# Fitting a nanobody to the aromatic face of a cold shock protein

The target, a cold shock protein, exposes tryptophan and phenylalanine rings on its β-strands, with lysines and acidic residues close by. A binder must cover these nonpolar rings while leaving the neighbouring charges either paired or in water.

Target sequence: MNTGIVKWFNDEKGFGFITNDSDNKDVFVYFANININGYKTLEQGQKVTYELNKTIKGLEAFNVTITNK

Starting nanobody: DVQLVESGGGLVQPGGSLRLSCAASGFTLSTYTMGWFRQAPGKEREFIGAISGSEGYTYYAVSEKGRFTISRDNSKNTLYLQMNSLRPEDTAVYYCAASSINYLSEYEYFYDYWGQGTLVTVSS

Predicted starting complex, target first:
């Protein structure tokens, strides 16, 4: 399980990036992979947990869950 | 300060080849994701391709696959775009761009730093 902080998220395009807490690498997040009932979005500075997947384009986050810290 | 300067543009005949350069300063090019974009007159800026930082993986727009090649020379801190089989539709201002995020993105707002552009004209 990975933890990170939302770097930015673009509501209009439905994607953004998370900075991983342990290695400071940036991880792509697409709105469909955010575990929220209702409108799927993130805000800069939110703390999240997620599963990491490495793709040809880079690191991508799945099962992204906002934590209340 | 981070600076990107494109060069190598000019007039070329259809079917010709041209290599564009993007000289980077203020950062180590191999630690950034570098991209190439272009903007034809009256059109929106479009993605050509990108190269990842330390890994050097390349990713190209589907329409540009096979004719254009992105490379770099880390000892010269310079990014290149080799363009072959040029057509009049390739006439545009070509831009290089850089992001500290290690992700091969096709979206222009992903890139924080941009060059001034170099004009490529493909005409008889």
């Amino acid at each position: 399980m990975n933890t990170g902080i939302v770097k930015w998220f673009n509501d209009e395009k439905g994607f953004g990036f998370i900075t991983n807490d342990s290695d400071n690498k940036d991880v792509f997040v697409y709105f469909a992979n955010i575990n929220i009932n209702g409108y799927k979005t993130l805000e800069q500075g939110q703390k999240v947990t997620y599963e990491l997947n490495k793709t040809i384009k880079g690191l991508e986050a799945f099962n992204v869950t906002i934590t209340n810290k | 300060d981070v600076q990107l300067v494109e060069s190598g543009g000019g007039l070329v005949q259809p079917g010709g080849s041209l290599r564009l350069s993007c000289a980077a300063s203020g950062f180590t090019l191999s630690t950034y994701t570098m991209g190439w974009f272009r903007q034809a007159p009256g059109k929106e800026r479009e993605f050509i391709g990108a190269i990842s930082g330390s890994e050097g993986y390349t990713y190209y727009a589907v329409s540009e696959k096979g004719r254009f090649t992105i490379s770099r020379d880390n000892s010269k801190n310079t990014l290149y775009l080799q363009m072959n089989s040029l057509r009049p539709e390739d006439t545009a201002v070509y831009y290089c761009a850089a992001s500290s995020i290690n992700y091969l993105s096709e979206y222009e707002y992903f890139y924080d730093y941009w060059g001034q552009g170099t004009l490529v004209t493909v005409s008889s």

The nanobody engages this face mainly through its third complementarity-determining region, CDR3. Each trial mutates the best design so far, called the reference. All structures and binding outcomes here are computed predictions, not measurements.

## 1. Y103D and Y107I

Y103D with Y107I is predicted to bind far more loosely than the reference, and both are dropped. Binder Y103 lies against target F17, F28, K57, G58 and E60, hydrogen-bonding to E60, while binder Y107 rests on target F15. The variant has no reliable pose. Plausibly, losing both rings and bringing a carboxylate near target E60 costs too much.

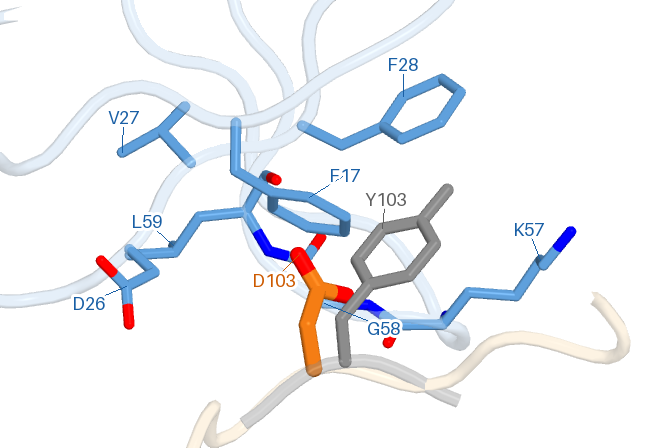
Y103D overlaid on the reference pose, with the old side chain gray, the new one orange, and target residues including F17, F28 and K57 blue. In every panel, a dashed line is a polar contact in that particular model; the discussion ignores those that don't recur across predictions.

## 2. L29F and Y57T

In the presence of L29F and Y57T, predicted binding is enhanced, making this the new reference. Binder position 29, in CDR1, has no persistent target contact with either side chain. Binder position 57, in CDR2, only grazes target I56 before and after. The contacts do not explain the gain.

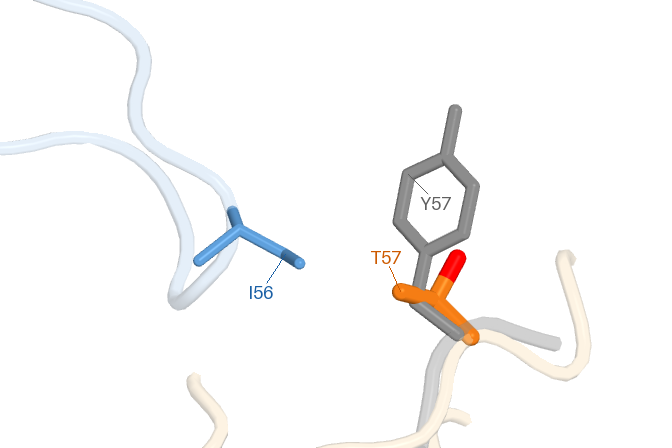
Y57T beside target I56.

## 3. Y59S and L104E

After Y59S and L104E, the binder is expected to hold on far more loosely, so the reference stands. Binder Y59 and L104 both lean on target K57, and L104 also forms a backbone-to-backbone hydrogen bond with it. Glutamate might seem a natural partner for lysine, but no dependable pose emerges. The lysine's hydrocarbon stem may need nonpolar neighbours.

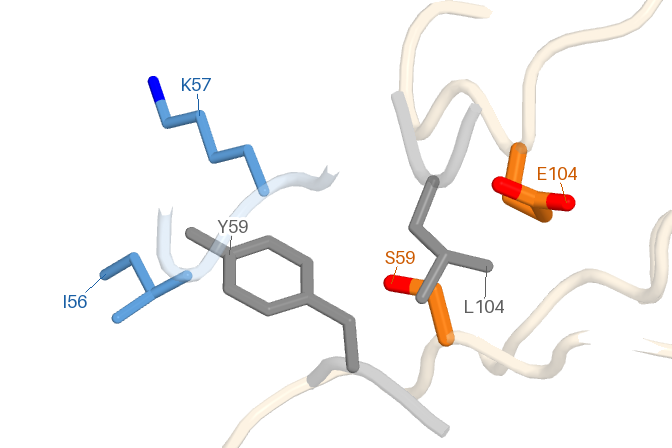
L104E and Y59S with target I56 and K57.

## 4. Y103G and E106I

The Y103G/E106I variant's computed affinity is far lower than the reference's, and it is discarded. Glycine removes the ring that meets target F17 and F28 and probably makes the loop more flexible. Binder E106 only skims target K57, so the tyrosine is the likelier loss, although the variant's placement is uncertain.

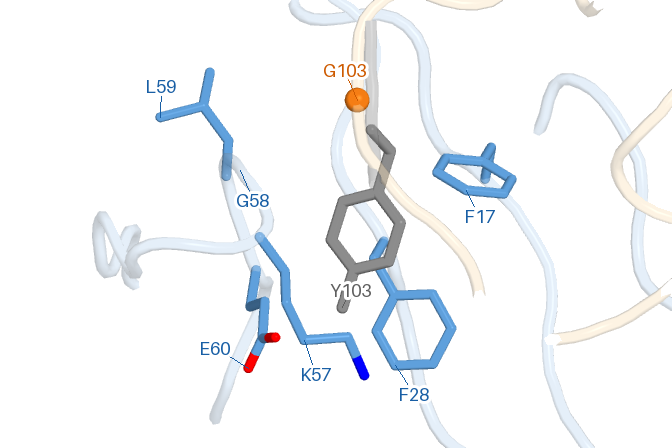
Y103G overlaid on the reference pose, near target F17, F28 and E60.

## 5. L104Q and Y109S

L104Q with Y109S is predicted to be far looser than the reference, which stays. Glutamine puts a polar amide where leucine meets target K57, and serine removes the ring lying against target W8 and N10. No trustworthy pose results, perhaps because nonpolar contact is lost in both places.

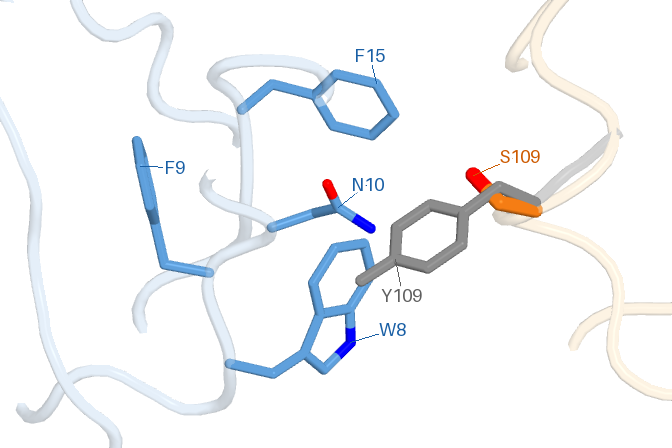
Y109S overlaid on the reference pose, near target W8, N10 and F15.

## 6. I101L and Y103I

With I101L and Y103I present, modelled binding is greatly diminished, and neither is kept. Binder I101 touches target W8, F17 and D26 in the reference, and Y103 shares F17. Both replacements are hydrophobic, yet the variant cannot be placed reliably, suggesting that shape matters too: branched isoleucine is a poor substitute for a flat ring.

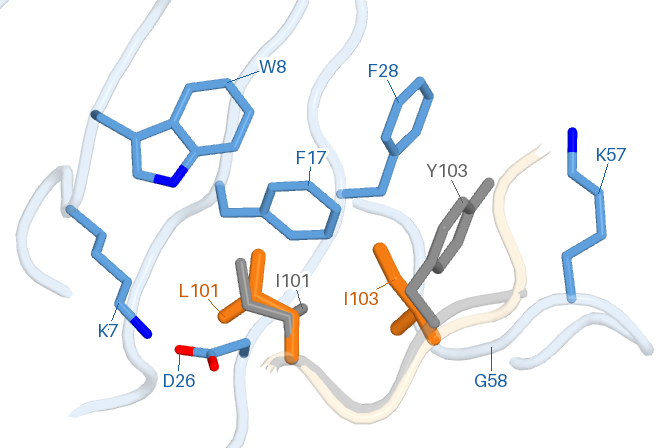
Y103I and I101L overlaid on the reference pose, near target W8, F17, D26 and F28.

## 7. E106R and F110W

After E106R and F110W, the predicted hold is far weaker, and the reference is retained. Binder F110 sits on target F17, where tryptophan may be too bulky. Arginine at binder 106 could also repel target K57, which the glutamate merely brushes. Without a credible pose, both explanations remain tentative.

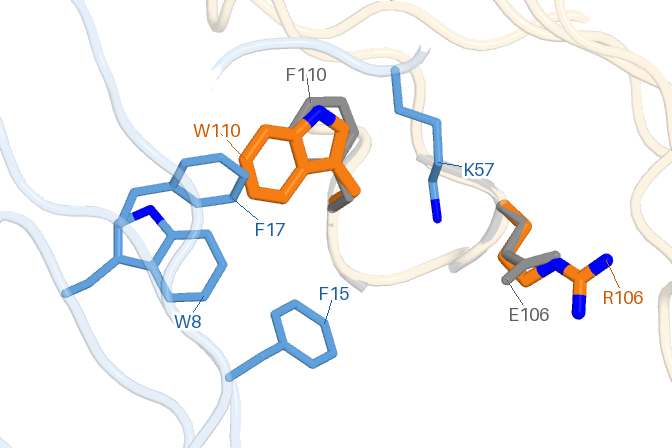
F110W and E106R overlaid on the reference pose, near target W8, F15, F17 and K57.

## 8. Y103D and Y109N

The Y103D/Y109N variant's expected affinity is far below the reference's, so it is set aside. Small polar groups replace the ring covering target F17 and F28 and the ring covering target W8. The binding geometry becomes uncertain, consistent with too little nonpolar surface remaining.

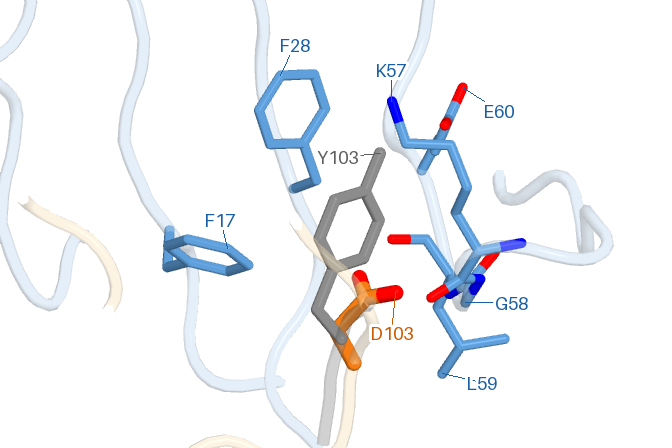
Y103D overlaid on the reference pose, near target F17, F28 and E60.

## 9. Y109E and F110L

Y109E with F110L is predicted to bind more tightly and becomes the reference. Binder 109 gives up target W8 and N10 for a salt bridge with target K13. Binder L110 reaches target W8, F15 and F17, where phenylalanine meets only F17. The charge pair, a better fit of leucine among the rings, or both could account for the gain.

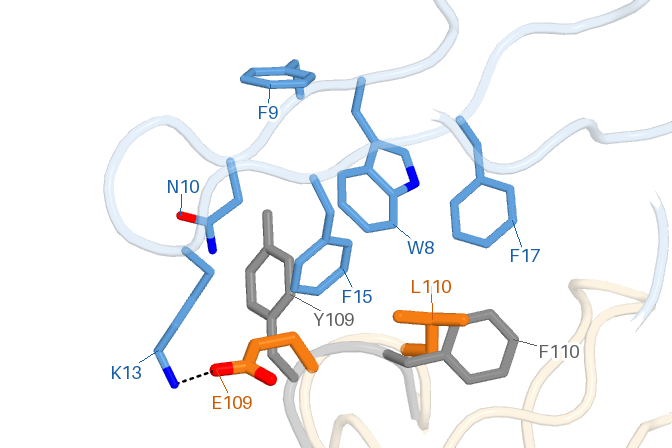
Y109E and F110L with target W8, K13, F15 and F17.

## 10. I101V and E109D

In the presence of I101V and E109D, computed binding is diminished, and the reference stands. Each side chain loses a carbon. Binder V101 still meets target F17 and D26, while D109 keeps the salt bridge to target K13 and hydrogen-bonds to N10. However, D109 no longer packs against K13, and binder L110 loses target F15, suggesting a slacker fit.

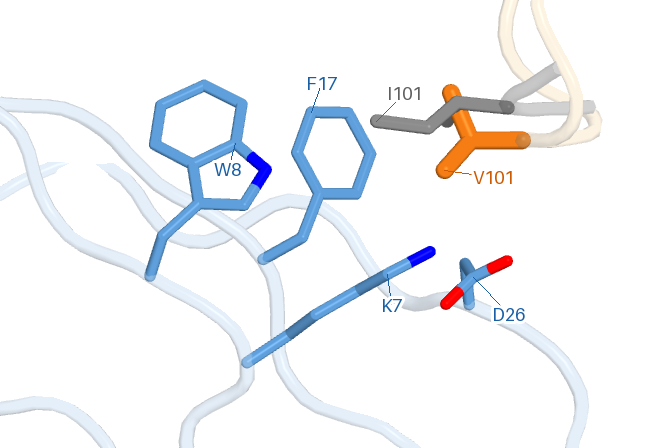
I101V with target K7, W8, F17 and D26.

## 11. Y103F and Y107K

After Y103F and Y107K, the modelled binder holds on far more loosely, and both are dropped. Binder F103 keeps the tyrosine's neighbours but lacks the hydroxyl that bonds to target E60. Binder K107 still touches target F15, though its charge may be unwelcome near target K13. Their separate costs are unknown.

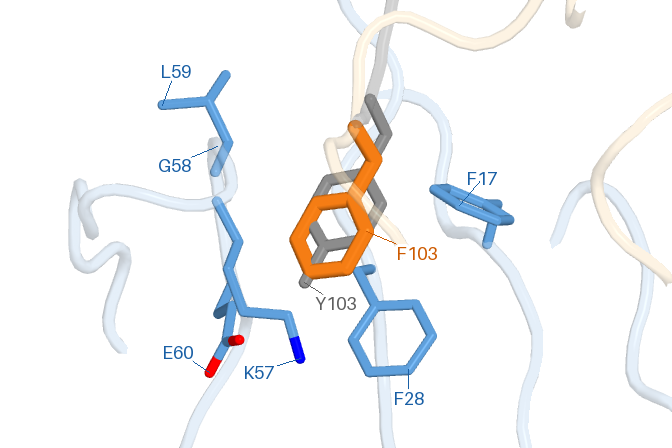
Y103F with target F17, F28, K57 and E60.

## 12. I101V and Y107P

The I101V/Y107P variant's predicted affinity is far lower, leaving the reference unchanged. Binder V101 retains target F17 and D26, and P107 retains target F15, so the contacts explain little. I101V also appears in the milder loss of trial 10, which hints that proline adds a penalty, perhaps by constraining the backbone.

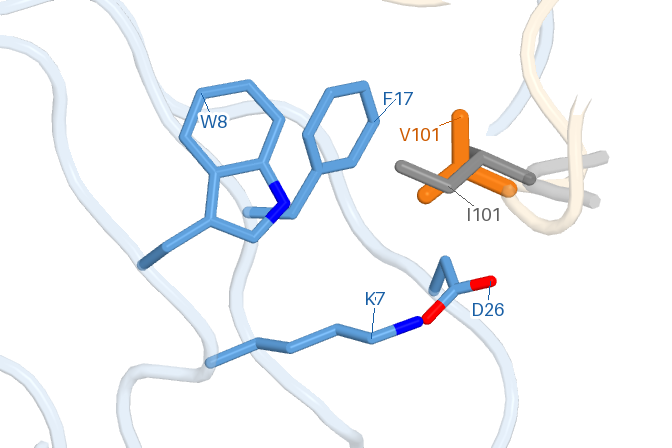
I101V beside target W8, F17 and D26.

## 13. Y107D and E109Y

Y107D with E109Y is computed to be tighter than the reference and replaces it. Binder D107 takes over the salt bridge to target K13 while still touching F15. The restored binder Y109 covers target W8, N10 and F15 and hydrogen-bonds to N10. The mutations seem complementary, letting the loop pair the lysine and cover the tryptophan at once.

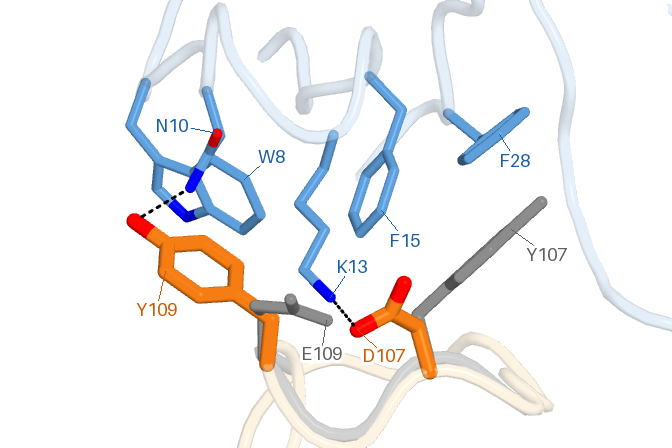
E109Y and Y107D with target W8, N10, K13 and F15.

## 14. S100G and I101Y

With S100G and I101Y present, predicted binding is enhanced, and both enter the reference. Binder Y101 keeps the isoleucine's contacts with target W8, F17 and D26 and adds a hydrogen bond to W8. Binder 100 loses only a glancing contact with target D26. Glycine may help the loop accommodate the ring, so neither mutation takes sole credit.

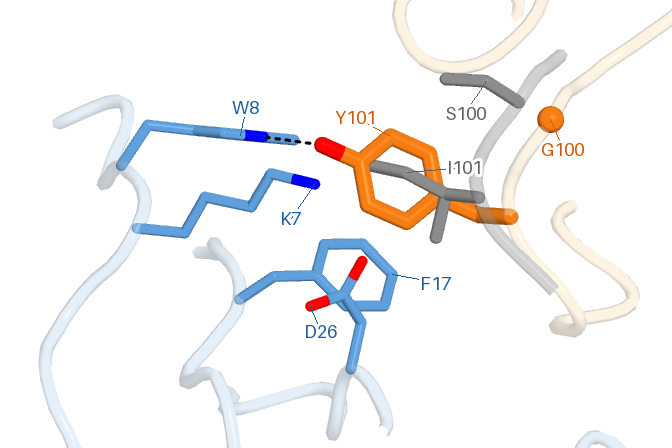
I101Y and S100G with target K7, W8, F17 and D26.

## 15. Y59R and Y103F

After Y59R and Y103F, the binder is expected to hold on more loosely than the reference, which remains. Binder R59 loses target I56 and brings a positive charge close to target K57. Binder F103 again lacks the hydrogen bond to target E60, and D107 loses its packing against target K13. Repulsion and the missing hydroxyl may both contribute.

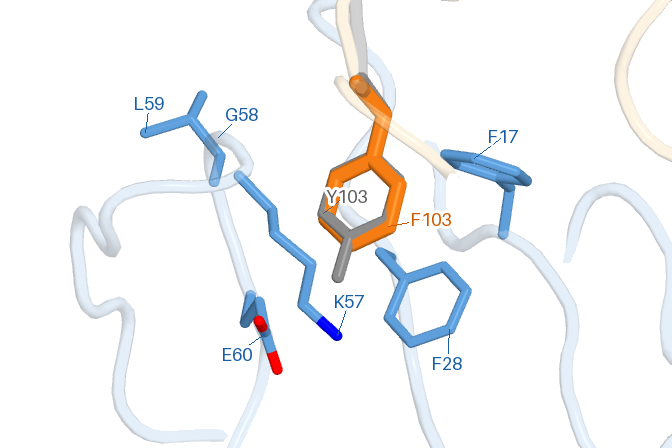
Y103F beside target F17, F28 and E60.

## 16. Y101V and D107V

The Y101V/D107V variant's modelled affinity is far lower than the reference's, and it is discarded. Binder V101 loses both the packing and the hydrogen bond with target W8. Binder V107 forfeits the salt bridge to target K13 and scarcely reaches F15. A new backbone hydrogen bond from binder N102 to target D26 apparently cannot compensate.

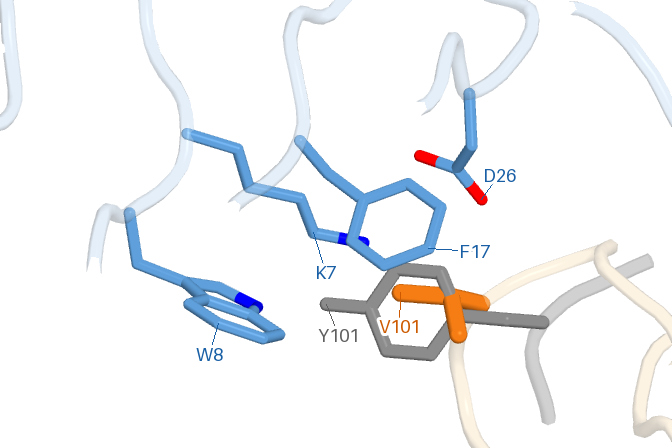
Y101V with target K7, W8, F17 and D26.

## 17. Y101V and L110I

Y101V with L110I is predicted to be looser than the reference, so neither is kept. Binder V101 again loses target W8, while N102 gains its bond to target D26. Binder I110 keeps target F15 but loses W8 and F17, possibly because it branches nearer the backbone. The loss is milder than in trial 16, consistent with a benefit from keeping D107.

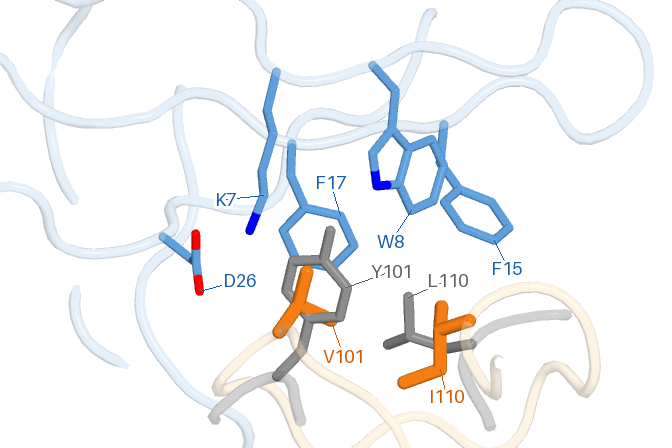
Y101V and L110I with target W8, F15, F17 and D26.

## What this target wants

The best design comes from trial 14 and is predicted to bind far better than the start. It carries L29F, Y57T, S100G, I101Y, Y107D and F110L.

Final nanobody: DVQLVESGGGLVQPGGSLRLSCAASGFTFSTYTMGWFRQAPGKEREFIGAISGSEGTTYYAVSEKGRFTISRDNSKNTLYLQMNSLRPEDTAVYYCAASGYNYLSEDEYLYDYWGQGTLVTVSS

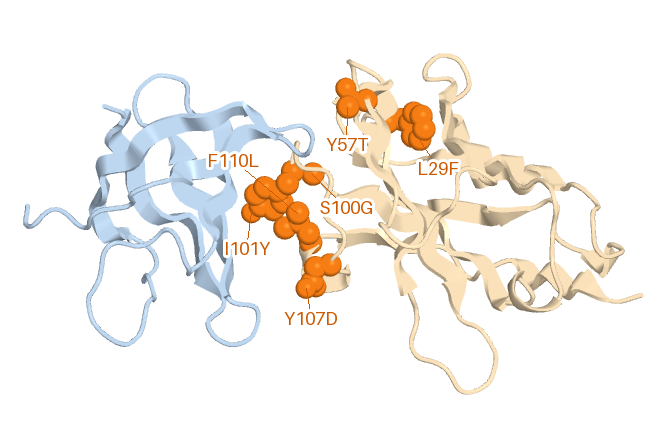
The final complex, with the target pale blue, the binder pale orange, and side chains that differ from the start as orange spheres.

The predictions favor tyrosines at binder 101, 103 and 109, which cover the aromatic face and hydrogen-bond to target W8, E60 and N10, respectively. They favor leucine at binder 110 among the target's rings, and a carboxylate paired with target K13, best placed at binder 107 so that 109 can remain aromatic. Binder Y59 and L104 supply nonpolar contact with target K57, with L104 adding a backbone hydrogen bond.

Because the mutations come in pairs, individual penalties are inferred. The predictions argue against replacing binder Y103, even with phenylalanine, and against valine at 101, polar side chains at 104, or tryptophan and isoleucine at 110. They also disfavor positive charges near target K13 or K57.